# Binding the helical face of FliS with a minibinder

The surface this binder covers on FliS, a flagellar export chaperone from Eubacteriales, is mostly helical, with aliphatic and aromatic side chains lying among polar and charged ones. The 80-residue minibinder meets it with its first and third helices.

Target sequence: MKIYDEQEIMEMKPQELTALLYTAFLEKLRGAIKALEEGNLIGVNHLLQSCNDILERLGGGINYKAGIIADQLEALYDFCSRKLMEANVKKDKDIMLQVLKIMENISEAWSIAMEKADMEAGIDNKLESYDNYLYYEPANIDISE

Starting binder: DSIVVHVIYFLIGNLPFLVSQVHGPDNTDSPDAKEYRRLKKEALKIANNPDSTKKEKKKILKKLEKFFGKVLKKFFKQNQ

Modelled complex:
């Protein structure tokens, strides 16, 4: 997972920050499951606390305001948080896997929606520049360095 | 509004998972599965049509949000 400094985070679009938080959540939850399989209960507790911190950030002020959908997402994040607290107390891998599947689906749907919305918004200049860079950067075209 | 379109696609992508959790992955004929397919078809027709108005997009968004809430309540109840 790439580590971002404070300035990089402040410059992100809200949708990109949400996607980053989903990625971070999934990495930590997968780590917690691995820690449990290895018998590292201190690691499980630490990683699940990090997961809950991320869920709180997702629910607290990083989400866009879309009326009823914001309340529904907040309820889903709260459900996941309560399940992870239960999983930590019981050291229950199946509960962790349930939450993992929920959040994997949310993250995937978010990424697809972000891509579709960007295409509708017509971010042509950025895409054109990126494509030109990849296409004409057979690393070796002399761009005066 | 790009936020309205984003939420439409997000709900379309998320709903099949929730419906399958409530009714089982093999139950493609449940009332919720049928309603999802109907709403998805309507939503994509509106979202993919460049002539669609913001009013039309917000109207289908409201339908999706209401359905999402209904399925989500069933999901929470099943997983208490």
């Amino acid at each position: 997972m790439k580590i971002y400094d404070e300035q990089e985070i402040m410059e992100m679009k809200p949708q990109e920050l949400t996607a980053l938080l989903y990625t971070a959540f999934l990495e930590k939850l997968r780590g917690a499951i691995k820690a449990l399989e290895e018998g590292n209960l201190i690691g499980v507790n630490h990683l699940l606390q990090s997961c809950n911190d991320i869920l709180e950030r997702l629910g607290g002020g990083i989400n866009y305001k879309a009326g009823i959908i914001a309340d529904q997402l907040e309820a889903l994040y709260d459900f996941c948080s309560r399940k992870l607290m239960e999983a930590n107390v019981k050291k229950d891998k199946d509960i962790m896997l349930q939450v993992l599947k929920i959040m994997e689906n949310i993250s995937e749907a978010w990424s697809i929606a972000m891509e579709k919305a960007d295409m509708e918004a017509g971010i042509d200049n950025k895409l054109e520049s990126y494509d030109n860079y990849l296409y004409y950067e057979p690393a070796n075209i002399d761009i005066s360095e | 509004d790009s936020i309205v379109v984003h939420v439409i696609y997000f709900l379309i992508g998320n709903l099949p998972f929730l419906v399958s959790q409530v009714h089982g992955p093999d139950n493609t004929d449940s009332p919720d599965a049928k309603e999802y397919r109907r709403l998805k078809k309507e939503a994509l027709k509106i979202a993919n049509n460049p002539d669609s108005t913001k009013k039309e997009k917000k109207k289908i968004l409201k339908k999706l949000e209401k359905f999402f809430g209904k399925v989500l309540k069933k999901f929470f109840k099943q997983n208490q």

Binder helix 1 runs mainly along the target stretch from Lys101 to Lys116, while helix 3 lies mainly against the stretch from Ile68 to Lys83. All structures and binding outcomes here are computed predictions, and none has been measured. Each variant makes one binder substitution in the best design so far and is compared with that design.

## 1. Phe10Leu

Phe10Leu is predicted to destabilize the complex severely. From helix 1, the phenylalanine reaches target Leu73, Ile106, Ala109 and Trp110, whereas leucine keeps only Ala109 and Trp110. Binder Glu65 and Phe68 also lose target Ile69, although the binder's N-terminus picks up contacts. Leucine is probably too short to fill this hydrophobic pocket, and Phe10 stays.

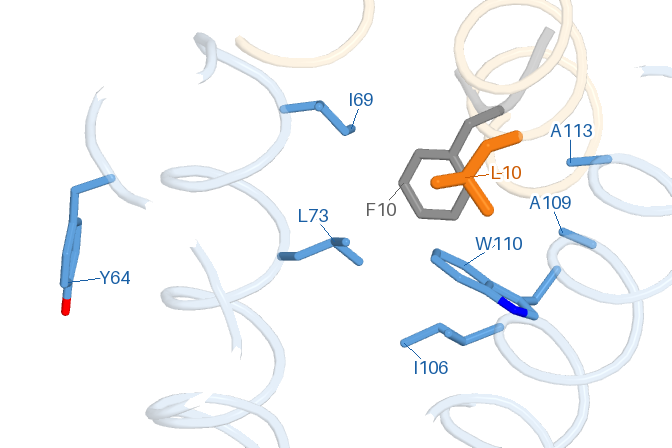
Phe10Leu, with the old side chain in gray, the new one in orange and target residues, including Leu73, Ile106, Ala109 and Trp110, in blue. Dashes in these pictures mark polar contacts in a single prediction; the text goes by what most predictions agree on, which may be fewer bonds.

## 2. Tyr9Gln

Predicted affinity is far lower with Tyr9Gln. The tyrosine, on helix 1, lies against target Ala113 and Lys116, where a flat ring can cover a methyl group and the aliphatic part of a lysine. The glutamine cannot be placed reliably, so loss of that cover is only a plausible explanation.

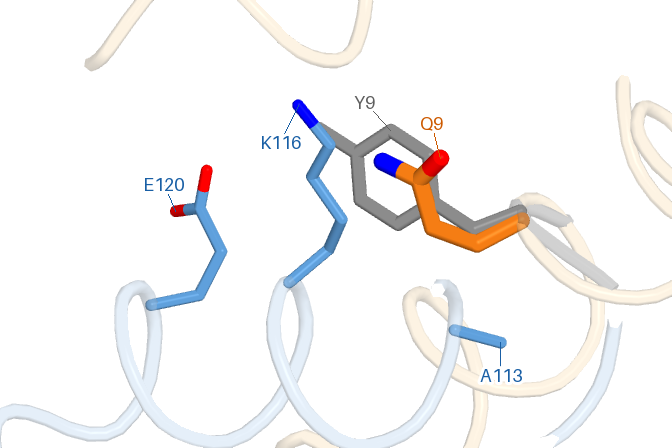
Tyr9Gln, laid onto the earlier design's pose, with target Ala113, Lys116 and Glu120.

## 3. Gly13Glu

Gly13Glu is expected to help, and it is carried forward. Glycine at this helix 1 position only grazes target Asn105 and Ala109, while glutamate rests on Ala109 and Ile112. The added packing may be responsible, along with glutamate's greater helix propensity. Elsewhere, binder Ile3 gains target Tyr130 and Tyr133, while binder Glu65 and Phe68 release target Ile69.

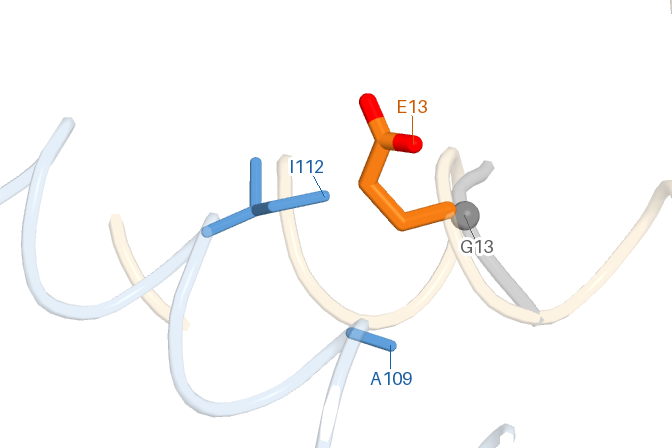
Gly13Glu beside target Ala109 and Ile112.

## 4. Phe10Leu

With Glu13 now in place, Phe10Leu is again predicted to be very harmful. As before, leucine holds target Ala109 and Trp110 but falls short of Leu73 and Ile106. The same local loss in both backgrounds, despite different changes elsewhere, points to the missing ring as the likely cause.

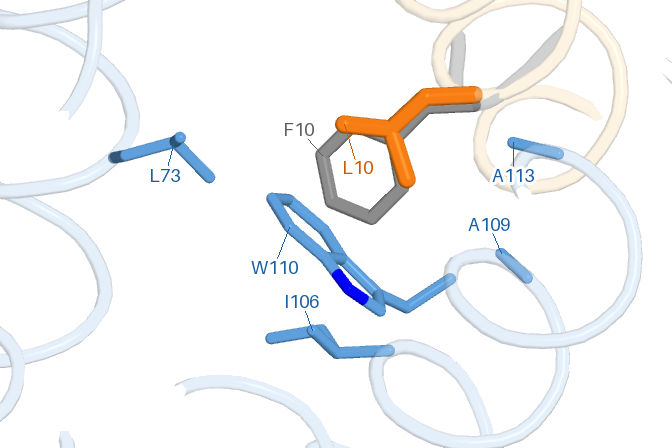
Phe10Leu among target Leu73, Ile106, Ala109, Trp110 and Ala113.

## 5. Phe10Ile

Phe10Ile is expected to hurt badly. There is no trustworthy placement for the isoleucine, so we cannot say which of the ring's contacts survive. Taken with leucine, the result suggests that the pocket between target Leu73 and Trp110 needs the size or flatness of phenylalanine as well as its hydrophobicity.

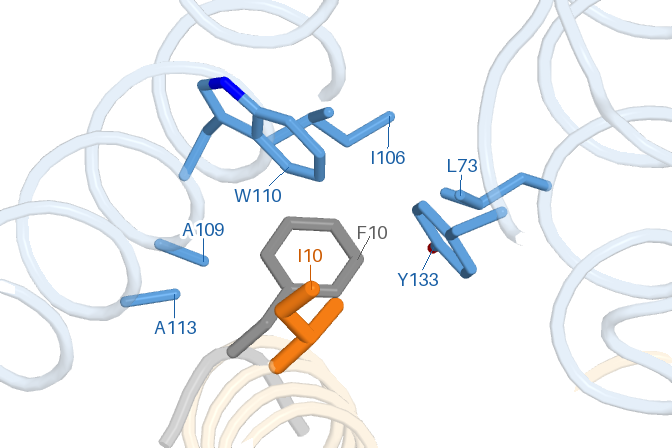
Phe10Ile with target residues including Leu73, Ile106, Trp110 and Tyr133.

## 6. Leu72Arg

Leu72Arg, on helix 3, lowers predicted affinity sharply. Binder Leu72 sits against target Gln72, whereas arginine lies on target Ala75 and Leu76. The whole binder shifts, and its Ile3 leaves target Tyr130 and Tyr133. A long, charged side chain seems hard to accommodate on this nonpolar patch without disturbing the rest of the interface.

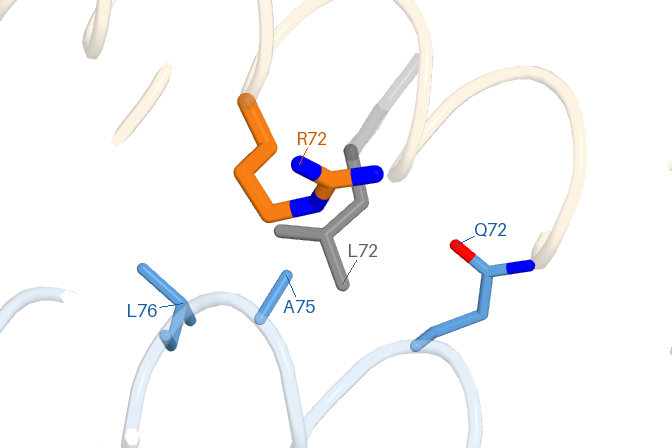
Leu72Arg next to target Gln72, Ala75 and Leu76.

## 7. Glu13Lys

The charge reversal Glu13Lys is predicted to be strongly destabilizing. Lysine touches target Ala109 and Ile112 just as glutamate does, so local packing does not explain the result. The binder moves, however, and its His6 loses a hydrogen bond to target Tyr130. Repulsion from target Lys116, a helical turn beyond Ile112, is one possible cause. Glu13 stays.

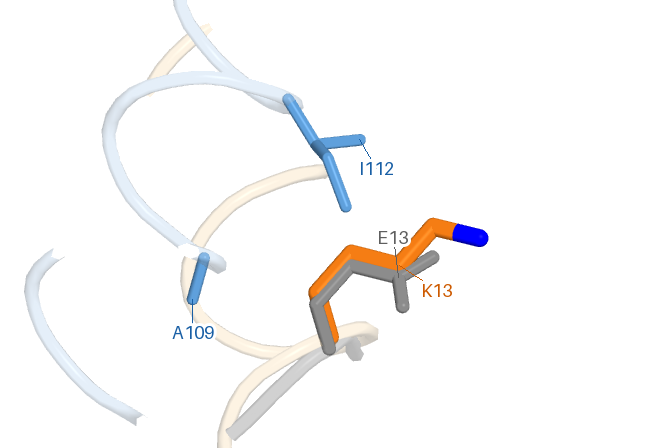
Glu13Lys with target Ala109 and Ile112.

## 8. Val7Leu

Predicted affinity is higher with Val7Leu, which joins Glu13 in the best design so far. Both side chains contact target Ile69 and Tyr133 from helix 1. Elsewhere, binder Glu65 regains target Ile69, and binder His6 loses target Ala117. Since its partners are unchanged, leucine may simply fit them more snugly, and it also suits a helix better than β-branched valine.

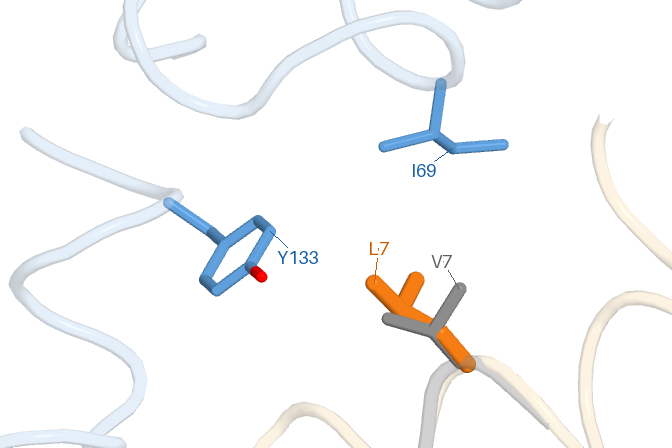
Val7Leu alongside target Ile69 and Tyr133.

## 9. Lys58Arg

Lys58Arg is predicted to be harmless, but it brings no gain and is not kept. The lysine, on helix 3, forms a salt bridge with target Glu128. Arginine gives this up and only brushes target Tyr133. The bridge therefore appears to contribute little, as is common for ion pairs exposed to water.

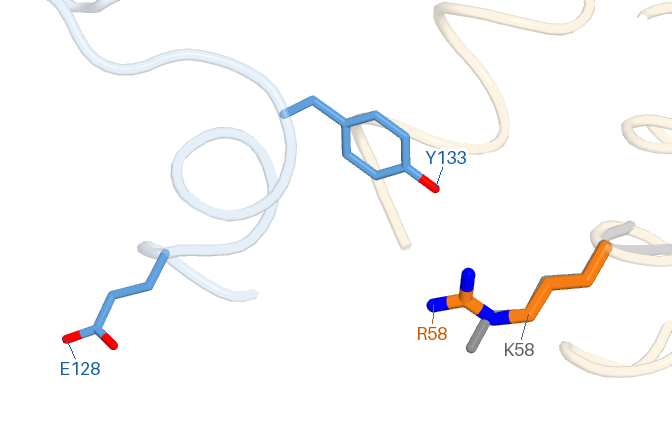
Lys58Arg with target Glu128 and Tyr133.

## 10. Leu7Gly

Leu7Gly is predicted to destabilize the complex. Without a side chain, position 7 loses its hold on target Ile69 and Tyr133, and binder Ile3 and His6 also lose target Tyr130. Leucine thus outperforms both valine and glycine, consistent with a preference for hydrophobic bulk on a well-formed helix.

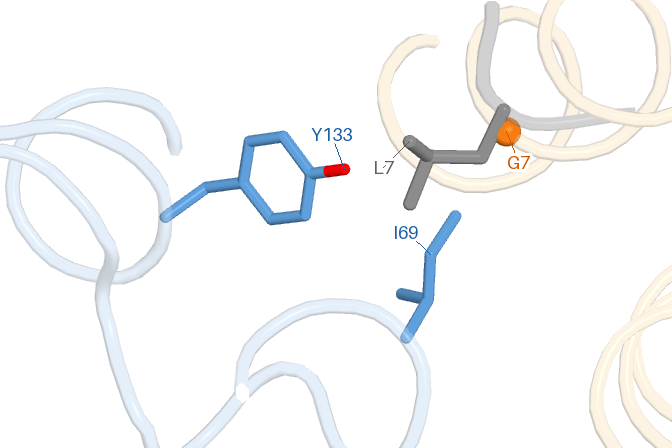
Leu7Gly near target Ile69 and Tyr133.

## 11. Ile3Met

Ile3Met leaves predicted affinity about where it is, so Ile3 remains. At the start of helix 1, isoleucine contacts target Glu128, Ser129, Tyr130 and Tyr133, with a backbone-to-backbone hydrogen bond to Glu128. Methionine keeps only the tyrosines, which again suggests that contact with Glu128 is dispensable.

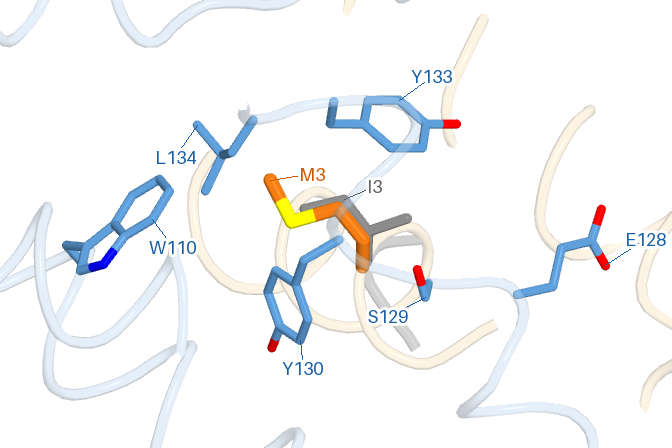
Ile3Met with target residues including Glu128, Ser129, Tyr130 and Tyr133.

## 12. Phe76Ala

A large drop in predicted affinity follows Phe76Ala. The ring, near the end of helix 3, covers target Ala75, Leu76 and Phe79, while alanine makes no lasting contact with the target. The likely cost is leaving that hydrophobic patch uncovered.

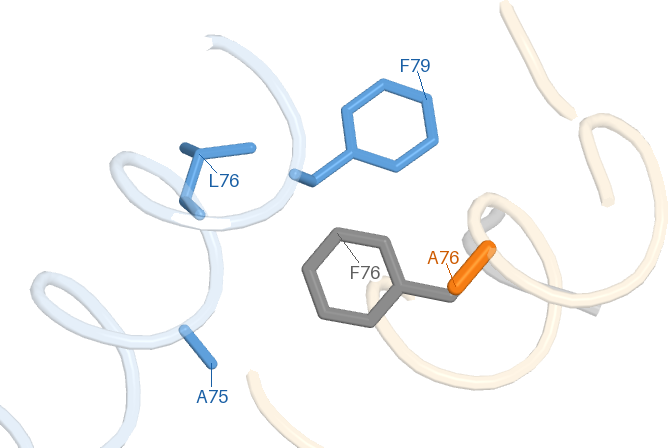
Phe76Ala opposite target Ala75, Leu76 and Phe79.

## 13. Asn79Met

Asn79Met is expected neither to help nor to hurt, and it is not carried forward. On helix 3, both residues lean on target Phe79 and make a backbone hydrogen bond to target Lys83. Methionine replaces the hydrogen bond to target Gln98 with packing, and binder Phe75 loses target Phe79. The gains and losses may roughly cancel.

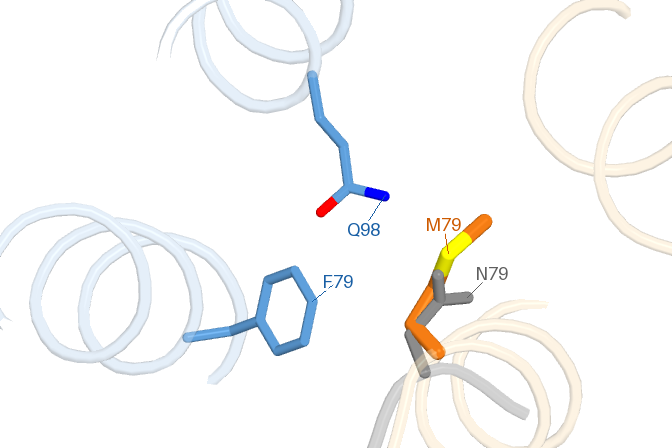
Asn79Met beside target Phe79 and Gln98.

## 14. Phe17Glu

Phe17Glu is predicted to be very harmful. This helix 1 ring lies across target Lys101, Ile102 and Asn105. Glutamate keeps Lys101 and Asn105 but loses Ile102, and no salt bridge to the lysine appears. Despite the nearby positive charge, the site seems to favor a broad nonpolar surface.

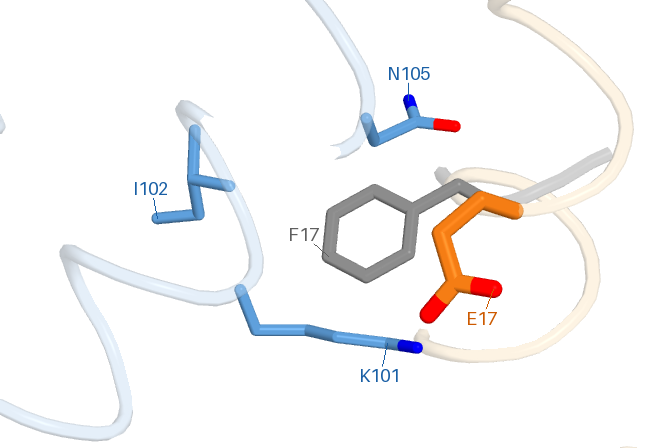
Phe17Glu with target Lys101, Ile102 and Asn105.

## 15. Phe76Met

With Phe76Met, predicted affinity is essentially unchanged, and the phenylalanine stays. Methionine loses target Leu76 but still reaches target Ala75 and Phe79. Set beside the alanine variant, this suggests that the position needs a large hydrophobic side chain, though not necessarily an aromatic one.

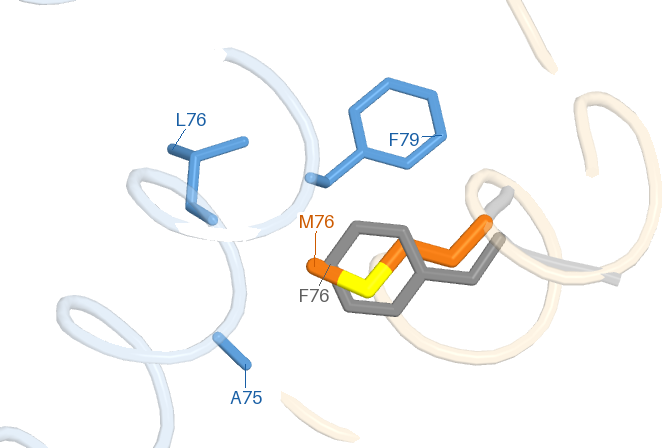
Phe76Met facing target Ala75, Leu76 and Phe79.

## 16. Asn79Leu

Asn79Leu is expected to hurt. Like methionine, leucine trades the hydrogen bond to target Gln98 for packing and keeps target Phe79 and Lys83, while binder Phe75 loses target Phe79. The contacts do not explain why leucine fares worse. Perhaps its branched side chain adapts less easily and makes up for less of the lost bond.

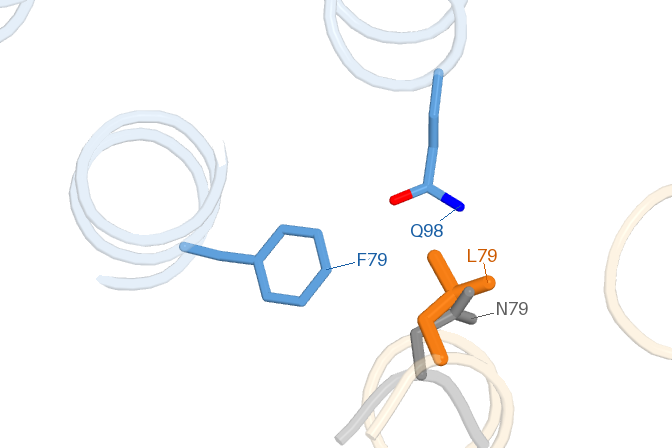
Asn79Leu next to target Phe79 and Gln98.

## 17. Phe75Leu

Phe75Leu is predicted to destabilize the complex greatly. From helix 3, the phenylalanine spans target Phe79 and Ile102, whereas leucine retains only a glancing contact with Ile102. As at binder position 10, leucine apparently lacks the reach to replace a ring.

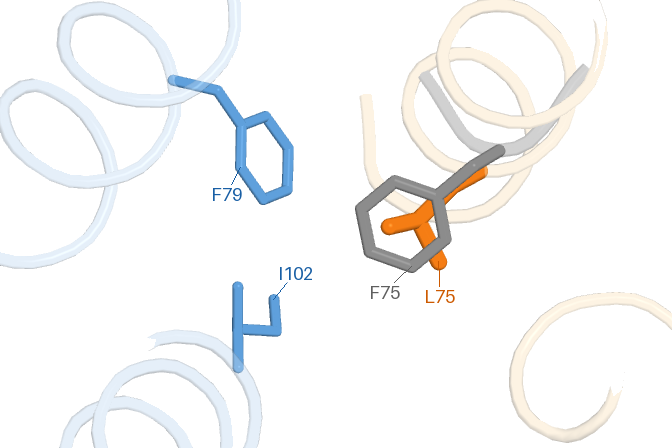
Phe75Leu with target Phe79 and Ile102.

## 18. Asn14Phe

Asn14Phe is predicted to stabilize the complex, and it is kept. In the preceding design, this helix 1 asparagine only skims target Asn105, Ile106 and Ala109. Phenylalanine settles against target Leu76, Asn105 and Ile106, probably filling a hydrophobic gap. The N-terminal end also rearranges: binder Ile3 and His6 gain target Gln15, and His6 moves its hydrogen bond from target Tyr130 to the backbone of target Met114.

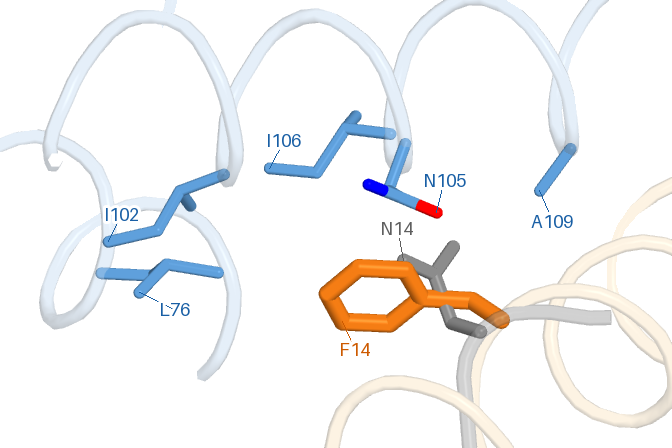
Asn14Phe among target Leu76, Ile102, Asn105, Ile106 and Ala109.

## The final design and what FliS wants from a binder

The best design overall is Val7Leu+Gly13Glu+Asn14Phe. Its predicted affinity is far higher than that of the starting binder, and its interface is modelled with confidence.

Final binder: DSIVVHLIYFLIEFLPFLVSQVHGPDNTDSPDAKEYRRLKKEALKIANNPDSTKKEKKKILKKLEKFFGKVLKKFFKQNQ

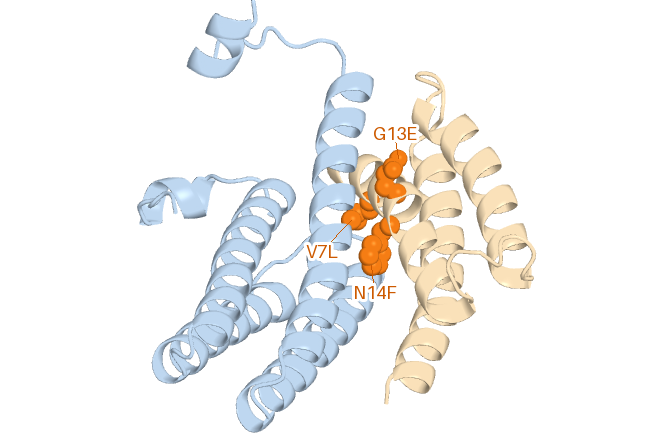
The final complex, with FliS in pale blue, the binder in pale orange and the side chains of Val7Leu+Gly13Glu+Asn14Phe as orange spheres.

The predictions favor large hydrophobic side chains from both binder helices. On helix 1, Phe10 fills the pocket formed by target Ile69, Leu73, Ile106, Ala109 and Trp110, Phe14 extends the cover to target Leu76, and Phe17 reaches target Ile102. Leucine is the best residue tried at position 7, against target Ile69, and tyrosine is preferred to glutamine at position 9. Position 13 favors glutamate, which in the final model forms a salt bridge with target Lys116.

On helix 3, the predictions favor phenylalanine at position 75, spanning target Phe79 and Ile102, and either phenylalanine or methionine at position 76. Leucine suits position 72, and asparagine or methionine suits position 79. Binder positions 3 and 58 tolerate the conservative substitutions tried.

The changes to avoid, by these predictions, are smaller aliphatic residues in place of the rings at positions 10 and 75, loss of bulk at 7 or 76, and leucine at 79. Charge needs careful placement: glutamate is expected to help at position 13, but lysine there, glutamate at 17 and arginine at 72 are all expected to hurt severely.